User: My target is the archaeal 30S ribosomal protein S8: MTMNNPLASVLSKLQNAQRLGSSEITTKSNSKVIRAVLAIMQENGYIASFSETEDRKGNLLTLKLSGMLNKTGVVTPNFTVKAGNFEMFEKRYLPAKDFGVLIVTTSKGMMTHKQAKEQKLGGKIVAYAY
The starting binder is this nanobody: QVQLQESGGGLVAAGGSLRLSCAASGNTSIIRHTGWYRQAPGKERELVASIDSAGGTDYADSVKGRFTISRDNAKNTVYLAMASLKPEDTAVYYCAAARGYLPYDQLRDPSAWNYWGQGTQVTVSS

A model of the two together, with the target as the first chain:
């Protein structure tokens, strides 16, 4: 799987909109991976919500900003990390201990690094947000 | 720590309808996906439908247009409305729940789901 010009594009657009003080953005980049990342970001307060609007060519995503996002991006390459090794990547991508999230794909689905650690799961780091 | 209980199965004539319910109890706030699987005698479990916490749905091709999955968050219950039932829909239907967000391939992987119900029998007579 390519690490996602579409995911990187969505996250870049979201960060730029937050910087500009926009209340929402729309994107045609819509996949189950993108929606999973957005759901995790919403759950952690980095966006307010997202929704699909059906159209005849592919569903449009509308993302509503929360005002709480400082930075987000994809992680390339997708580093494979054991459950006990997330601290190194927290220090690399997140600004402080226990601040922000790493978004990880695991054998039990996509989740935050804290959720993966709690379940003793390793995985591949896909993105970050803080 | 999450328990799932199915109900609503039974015997129905071909062309008929049933609605299955999956009630979740325990620490339900950790659930990110709920899905229905089915297993016919001698066959492997297969995904029928799924719904995520944001309302996104997915259906097996064999049931598209006939089955509808929905959720009532107030009751912690997920429903599977089955219409235009066929004898080949006869199976034990299982509710499953996952703590992670499951992209397409993982939705169809039974090992990606954390919790399972006991199953409810659906029998469609010809």
């Amino acid at each position: 799987m390519t690490m996602n010009n579409p995911l990187a594009s969505v996250l870049s657009k979201l960060q730029n909109a937050q910087r500009l003080g926009s209340s929402e953005i729309t994107t045609k980049s819509n996949s189950k991976v993108i929606r999973a990342v957005l759901a995790i970001m919403q759950e952690n307060g980095y966006i307010a919500s997202f929704s699909e609007t059906e159209d005849r060519k592919g569903n449009l995503l509308t993302l509503k900003l929360s005002g709480m996002l400082n930075k987000t991006g994809v992680v390339t390459p997708n580093f494979t990390v054991k459950a006990g090794n997330f601290e190194m990547f927290e220090k690399r991508y997140l600004p402080a201990k226990d601040f922000g999230v790493l978004i990880v794909t695991t054998s039990k689905g996509m989740m935050t690094h804290k959720q993966a650690k709690e379940q003793k799961l390793g995985g591949k780091i896909v993105a970050y947000a803080y | 720590q999450v328990q799932l209980q199915e109900s609503g199965g039974g015997l129905v004539a071909a062309g008929g309808s049933l609605r299955l319910s999956c009630a979740a109890s325990g620490n339900t706030s950790i659930i990110r996906h709920t899905g229905w699987y089915r297993q016919a005698p001698g066959k492997e479990r297969e995904l029928v439908a799924s719904i995520d916490s944001a309302g996104g749905t997915d259906y097996a091709d064999s049931v598209k247009g006939r089955f509808t999955i929905s959720r009532d968050n107030a009751k912690n219950t997920v429903y599977l409305a089955m219409a235009s039932l066929k004898p080949e829909d006869t199976a034990v239907y299982y509710c499953a729940a996952a703590r992670g967000y499951l992209p397409y391939d993982q939705l169809r992987d039974p090992s990606a789901w954390n919790y399972w119900g006991q199953g409810t029998q659906v029998t469609v007579s010809s």
How does it sit on the target?

Expert: Mostly through CDR3, with each chain numbered sequentially here. The binder's Tyr101 lies against target Ala36, Ala39 and Ile40, hydrogen-bonds to Glu43 and pairs backbones with Met110. Binder Arg32 and Arg99 form salt bridges with target Glu43 and Glu118, respectively. Binder Pro103 rests on target Met110 and binder Tyr104 on target Lys32, while binder Gln106 and Ser111 hydrogen-bond to a target loop. All structures and outcomes here are computed, not measured.

User: Tell me plainly whether Arg99→Tyr + Tyr101→Glu helps or harms binding.

Expert: It harms predicted binding severely, leaving no reliable pose. Tyrosine cannot keep the salt bridge to target Glu118, and glutamate would replace a well-seated ring with negative charge near target Glu43. Either could be responsible.

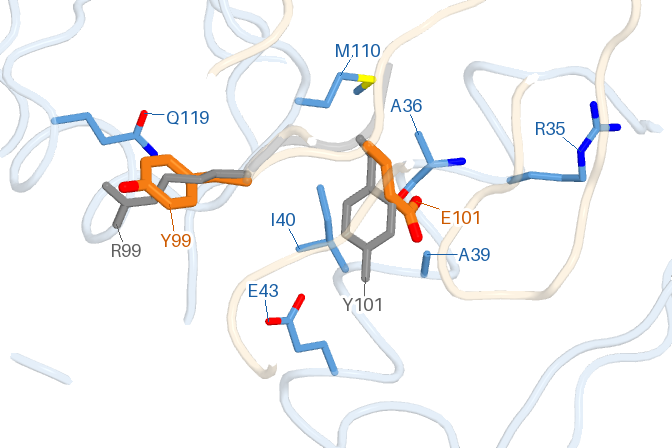
Arg99→Tyr + Tyr101→Glu overlaid on the earlier pose, with old side chains gray, new ones orange, and target residues including Ile40, Glu43 and Gln119 blue. Throughout, dashed lines are the polar contacts of just the one model drawn; the text follows the consensus of the predictions, so the two can differ.

User: Does the nanobody bind better with Gln106→Leu + Ser111→Gln?

Expert: No, it is predicted to be far worse, with its placement uncertain. Leucine cannot reproduce glutamine's side-chain hydrogen bonding, which may cost the link to target Thr106's backbone. Enlarging Ser111 might disturb its backbone bond to target Lys108.

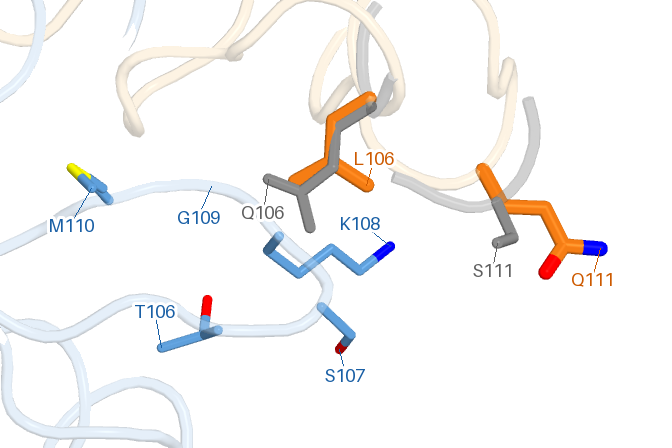
Gln106→Leu + Ser111→Gln beside target Thr106 through Met110.

User: Would Arg32→Thr + Gln106→Tyr help or hurt the interaction?

Expert: Hurt, badly, in the prediction. No dependable pose emerges, but threonine cannot form the salt bridge to target Glu43, and tyrosine may fit poorly where glutamine bonds to target Thr106.

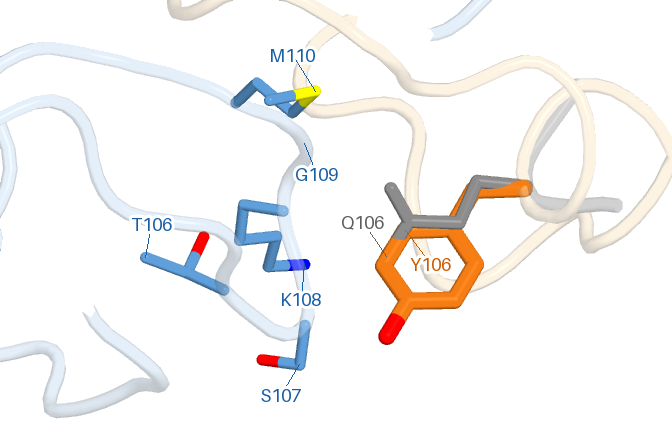
Gln106→Tyr overlaid on the earlier pose, near target Thr106 through Met110.

User: Is Gly100→Ser + Ser111→Gly helpful or harmful?

Expert: Very harmful to modelled binding, with no settled pose. Gly100 skims target Lys108 through Met111, where a side chain may crowd. Glycine at 111 could also loosen the backbone that bonds to target Lys108.

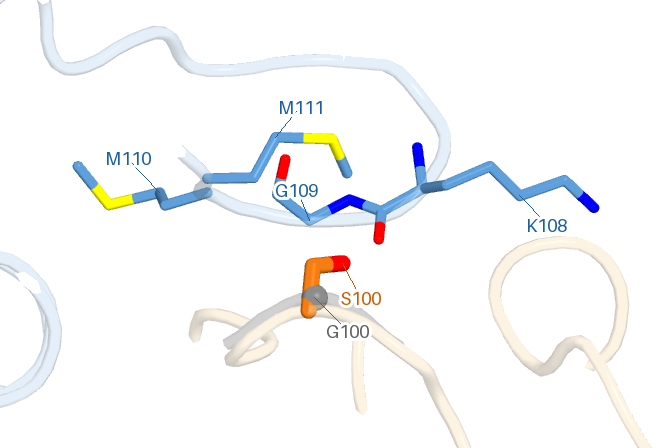
Gly100→Ser overlaid on the earlier pose, beside target Lys108 through Met111.

User: Is binding better with Asp58→Gln + Arg99→Lys?

Expert: No, it is computed to be much worse, and the pose is unresolved. The binder loses a negative charge near target Lys32, and lysine may reach target Glu118 less well than arginine does.

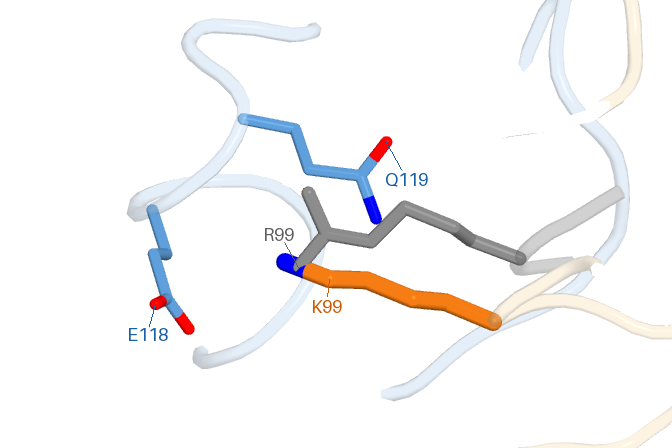
Arg99→Lys with target Glu118 and Gln119.

User: Would Arg32→His + Leu102→Trp help or hurt?

Expert: It is expected to hurt greatly, and no trustworthy pose results. Short, mostly neutral histidine probably forfeits the bridge to target Glu43, while tryptophan adds bulk where leucine only brushes target Lys108 and Gly109.

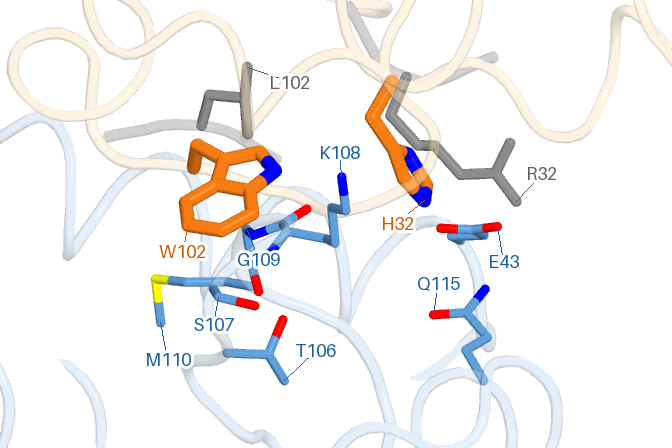
Arg32→His + Leu102→Trp overlaid on the earlier pose, near target Glu43, Lys108 and Gly109.

User: Plainly, does Arg32→Lys + Trp113→Leu help or harm?

Expert: It sharply harms predicted binding and leaves the placement unclear. Lysine retains the charge that pairs with target Glu43, and Trp113 only grazes target Lys108, so the contacts don't explain the loss.

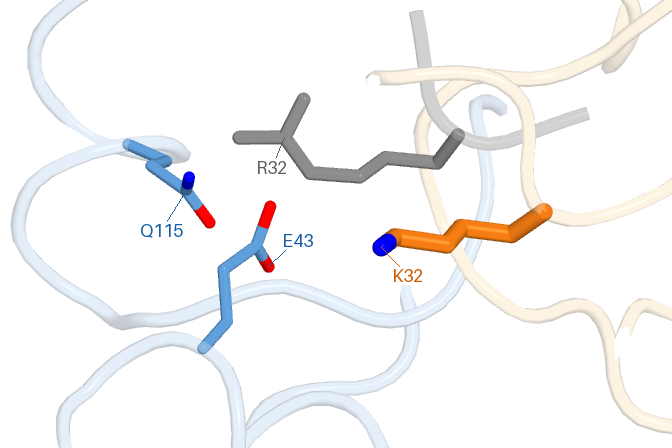
Arg32→Lys with target Glu43 and Gln115.

User: Does Leu102→Ile + Ala112→Gly improve binding?

Expert: No, the prediction is far worse, without a credible pose, so the starting design remains the incumbent. Both original residues make only glancing contact around target Lys108; altered loop shape or flexibility is one possible cause.

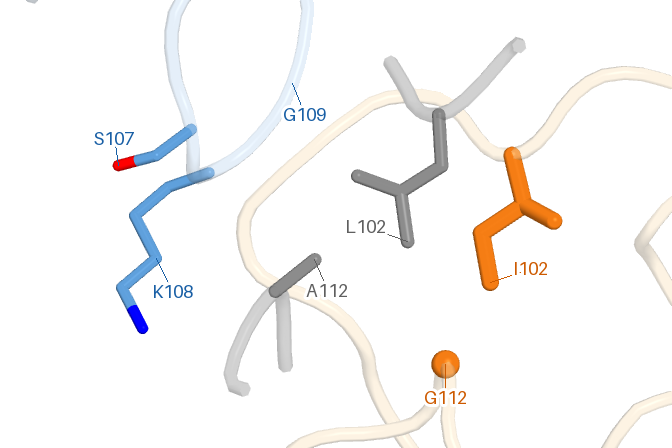
Leu102→Ile + Ala112→Gly beside target Ser107, Lys108 and Gly109.

User: Would Ile30→Val + Pro103→Leu help or hurt?

Expert: It helps predicted binding greatly and becomes the incumbent. Where proline meets target Met110, Leu103 nestles against target Lys32 and Val33, and binder Tyr104 now reaches that valine too. Position 30 has no steady contact either way, so better nonpolar packing at 103 is the likelier cause, though the swaps aren't separated.

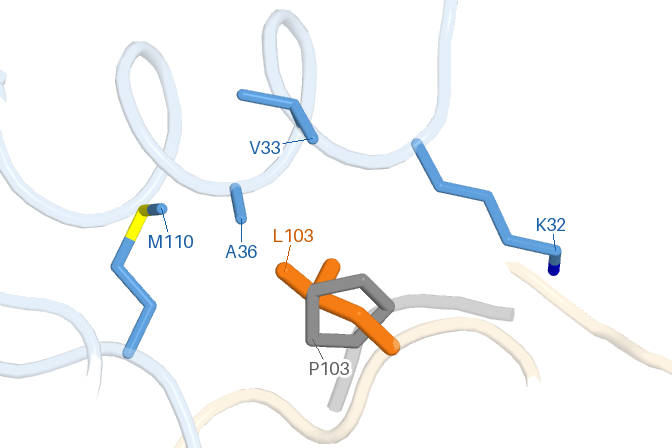
Pro103→Leu among target Lys32, Val33, Ala36 and Met110.

User: Tell me whether Ser53→Ala + Tyr104→Glu helps or harms.

Expert: It helps, by the prediction, and both swaps carry forward. Residue 104 shifts from target Val33 to target Lys32, whose positive charge may suit glutamate, although no salt bridge appears. Position 53 has no consistent target contact before or after.

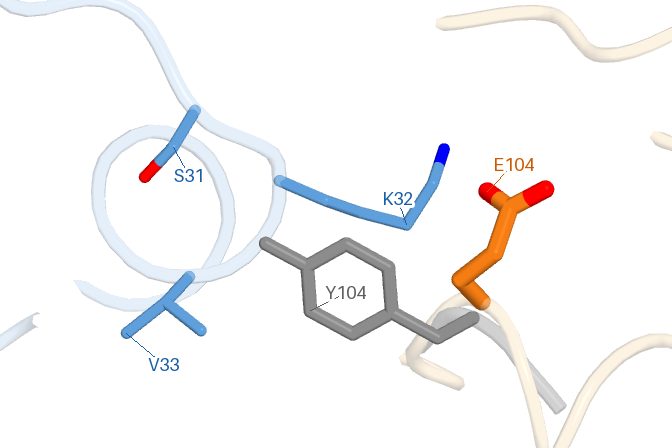
Tyr104→Glu beside target Ser31, Lys32 and Val33.

User: Does it bind better with Ala54→Glu + Gly100→Val?

Expert: No, modelled binding falls far below the incumbent's, with no convincing pose. Glutamate puts charge where alanine touches target Phe50, and branched valine may crowd the target near Met110 and Met111.

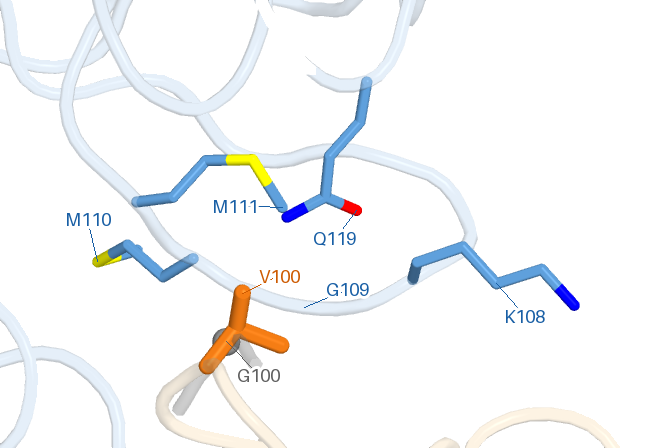
Gly100→Val near target Lys108, Met110 and Met111.

User: Would Arg32→Lys + His33→Glu help or hurt?

Expert: It is predicted to help, making this the incumbent. Binder Lys32 preserves the bridge to target Glu43. Glu33 forms a salt bridge with the target's own Lys32, whereas histidine has no steady partner. That target lysine also trades binder Asp58 for Asp52 and bonds to binder Leu102's backbone, while Leu103 loses a contact with target Met110. The added charge pairing plausibly drives the gain, though neither swap is isolated.

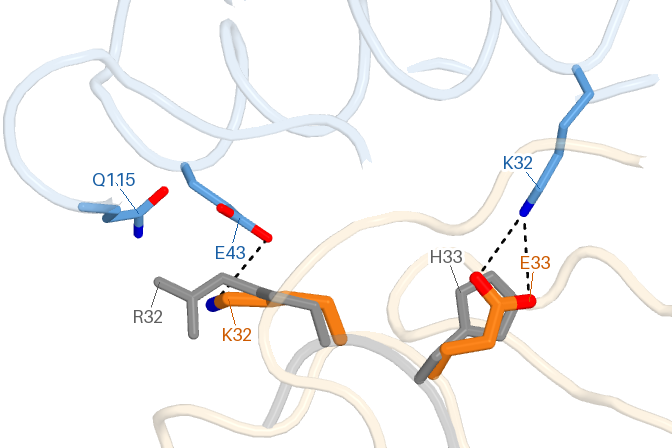
Arg32→Lys + His33→Glu with target Lys32, Glu43 and Gln115.

User: Does Tyr101→Leu + Leu103→Gln help or harm?

Expert: It harms computed binding heavily. Leu101 retains the backbone bond to target Met110 but loses target Ala39 and Glu43, hydrogen bond included. Gln103 bonds to target Val33's backbone yet leaves target Lys32. The new bond apparently cannot offset those losses.

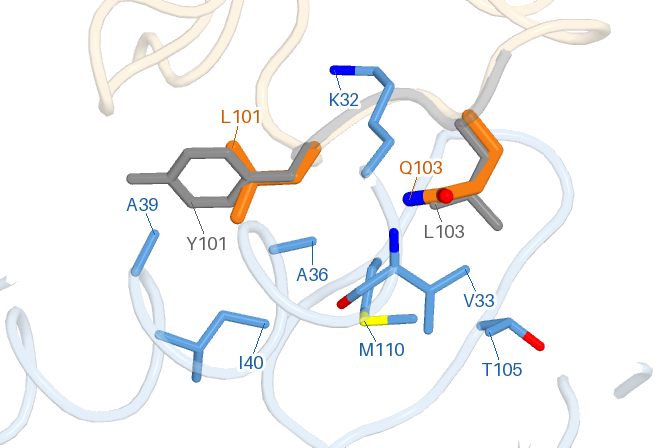
Tyr101→Leu + Leu103→Gln among target Val33, Ala36, Ile40 and Met110.

User: Is binding stronger with Arg99→Leu + Leu103→Val?

Expert: No, it is predicted to be about the same, so the incumbent stays. Leu99 loses the bridge to target Glu118 but still touches Gln119. Val103 keeps target Lys32 and Val33 and adds Met110. Either that bridge is dispensable here or the swaps offset each other.

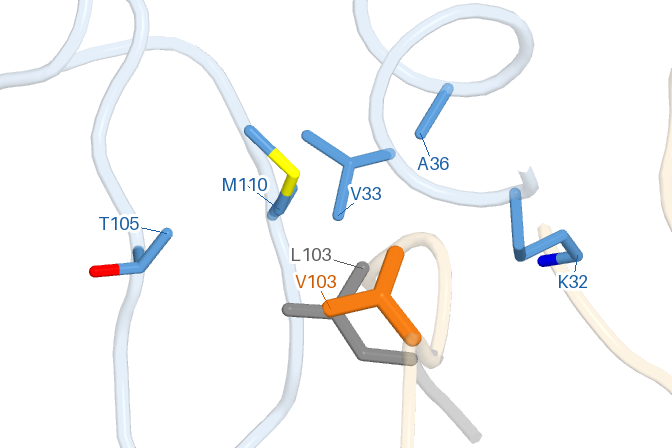
Leu103→Val near target Lys32, Val33 and Met110.

User: Would the binder swaps Lys32→Asn + Tyr101→His help or hurt?

Expert: They hurt predicted binding. Asparagine gives up the salt bridge to target Glu43. His101 keeps the hydrogen bonds to target Glu43 and Met110 but no longer lies against Ala39 or Glu43. Lost charge and a smaller ring may both contribute.

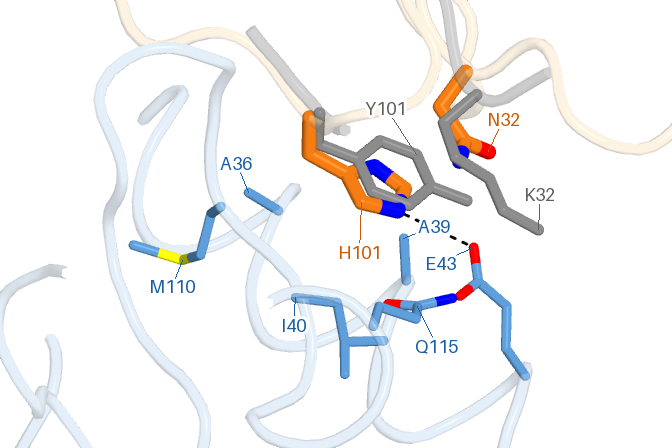
Lys32→Asn + Tyr101→His with target Ala36, Ala39, Ile40 and Glu43.

User: Plainly, is Asp52→Tyr + Ala112→Asp helpful or harmful?

Expert: Very harmful, as modelled. Tyr52 spreads over target Lys32, Arg35, Ala36 and Ala39, but replaces the salt bridge to that lysine with a hydrogen bond. Asp112, like alanine, only skirts target Ser107 and Lys108. Charge pairing may matter more than added surface, though Asp112 could share the blame.

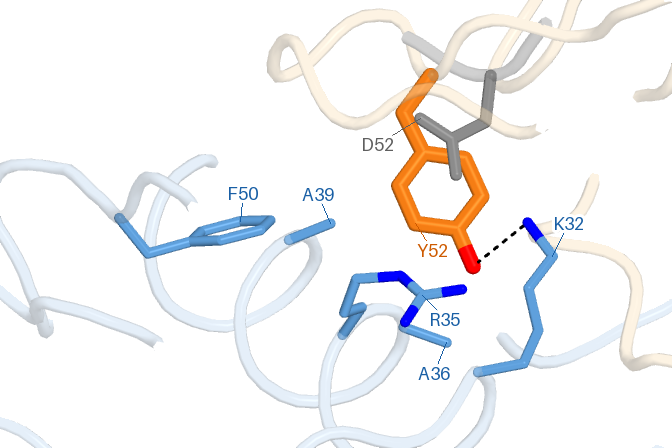
Asp52→Tyr beside target Lys32, Arg35, Ala36 and Ala39.

User: Does the nanobody bind better with Gly100→Leu + Leu103→Glu?

Expert: No, this step is predicted to be far worse. Leu100 presses on target Lys108, Gly109 and Met111, which glycine only skims, and binder Ser111 loses its bond to Lys108. Glu103 leaves target Lys32 and hydrogen-bonds to target Thr105, placing charge against nonpolar Val33 and Met110. Crowding and buried charge are both plausible causes.

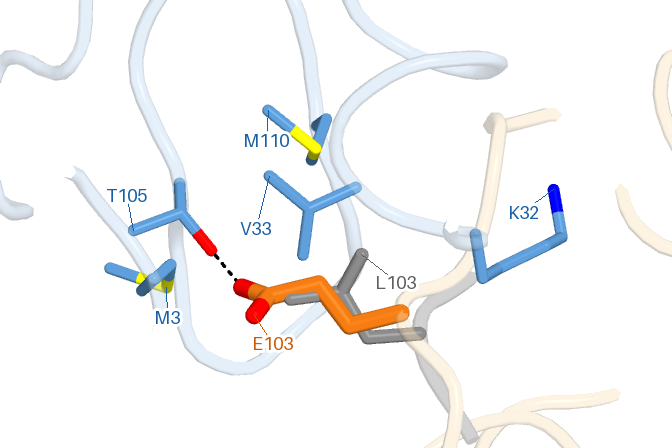
Leu103→Glu among target Lys32, Val33, Thr105 and Met110.

User: Which design comes out best overall?

Expert: The one carrying Ile30→Val + Arg32→Lys + His33→Glu + Ser53→Ala + Pro103→Leu + Tyr104→Glu. It is predicted to bind far better than the start, with a confidently modelled interface.
Its sequence is: QVQLQESGGGLVAAGGSLRLSCAASGNTSVIKETGWYRQAPGKERELVASIDAAGGTDYADSVKGRFTISRDNAKNTVYLAMASLKPEDTAVYYCAAARGYLLEDQLRDPSAWNYWGQGTQVTVSS

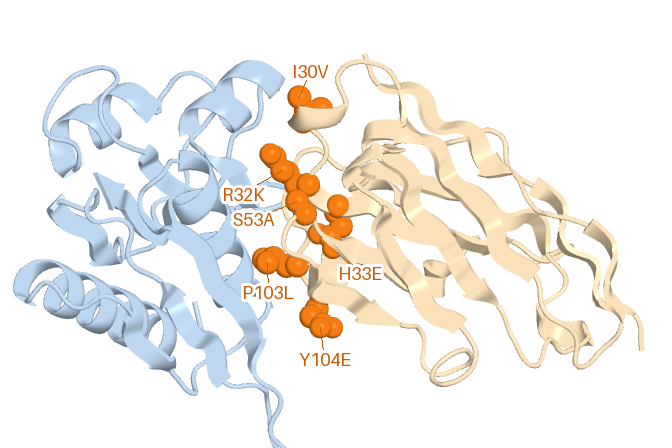
The whole final complex, with the target pale blue, the binder pale orange and side chains that differ from the start as orange spheres.

User: What does this target want from a binder?

Expert: The predictions favor a nonpolar center flanked by matched charges, though paired swaps make each position's role an inference. Tyrosine at binder 101 covers target Ala36, Ala39 and Ile40 while bonding to Glu43 and Met110. Leucine, or perhaps valine, at binder 103 covers target Lys32 and Val33. Acidic residues at binder 33 and 52 pair with target Lys32, and a positive residue at binder 32 pairs with target Glu43.

They also favor keeping binder Ala54 against target Phe50, along with the hydrogen bonds from binder Gln106 and Ser111, while Arg99's salt bridge looks more negotiable. They argue against adding a side chain at binder 100, shrinking 101, making 103 polar, or trading the charge at 52 for bulk.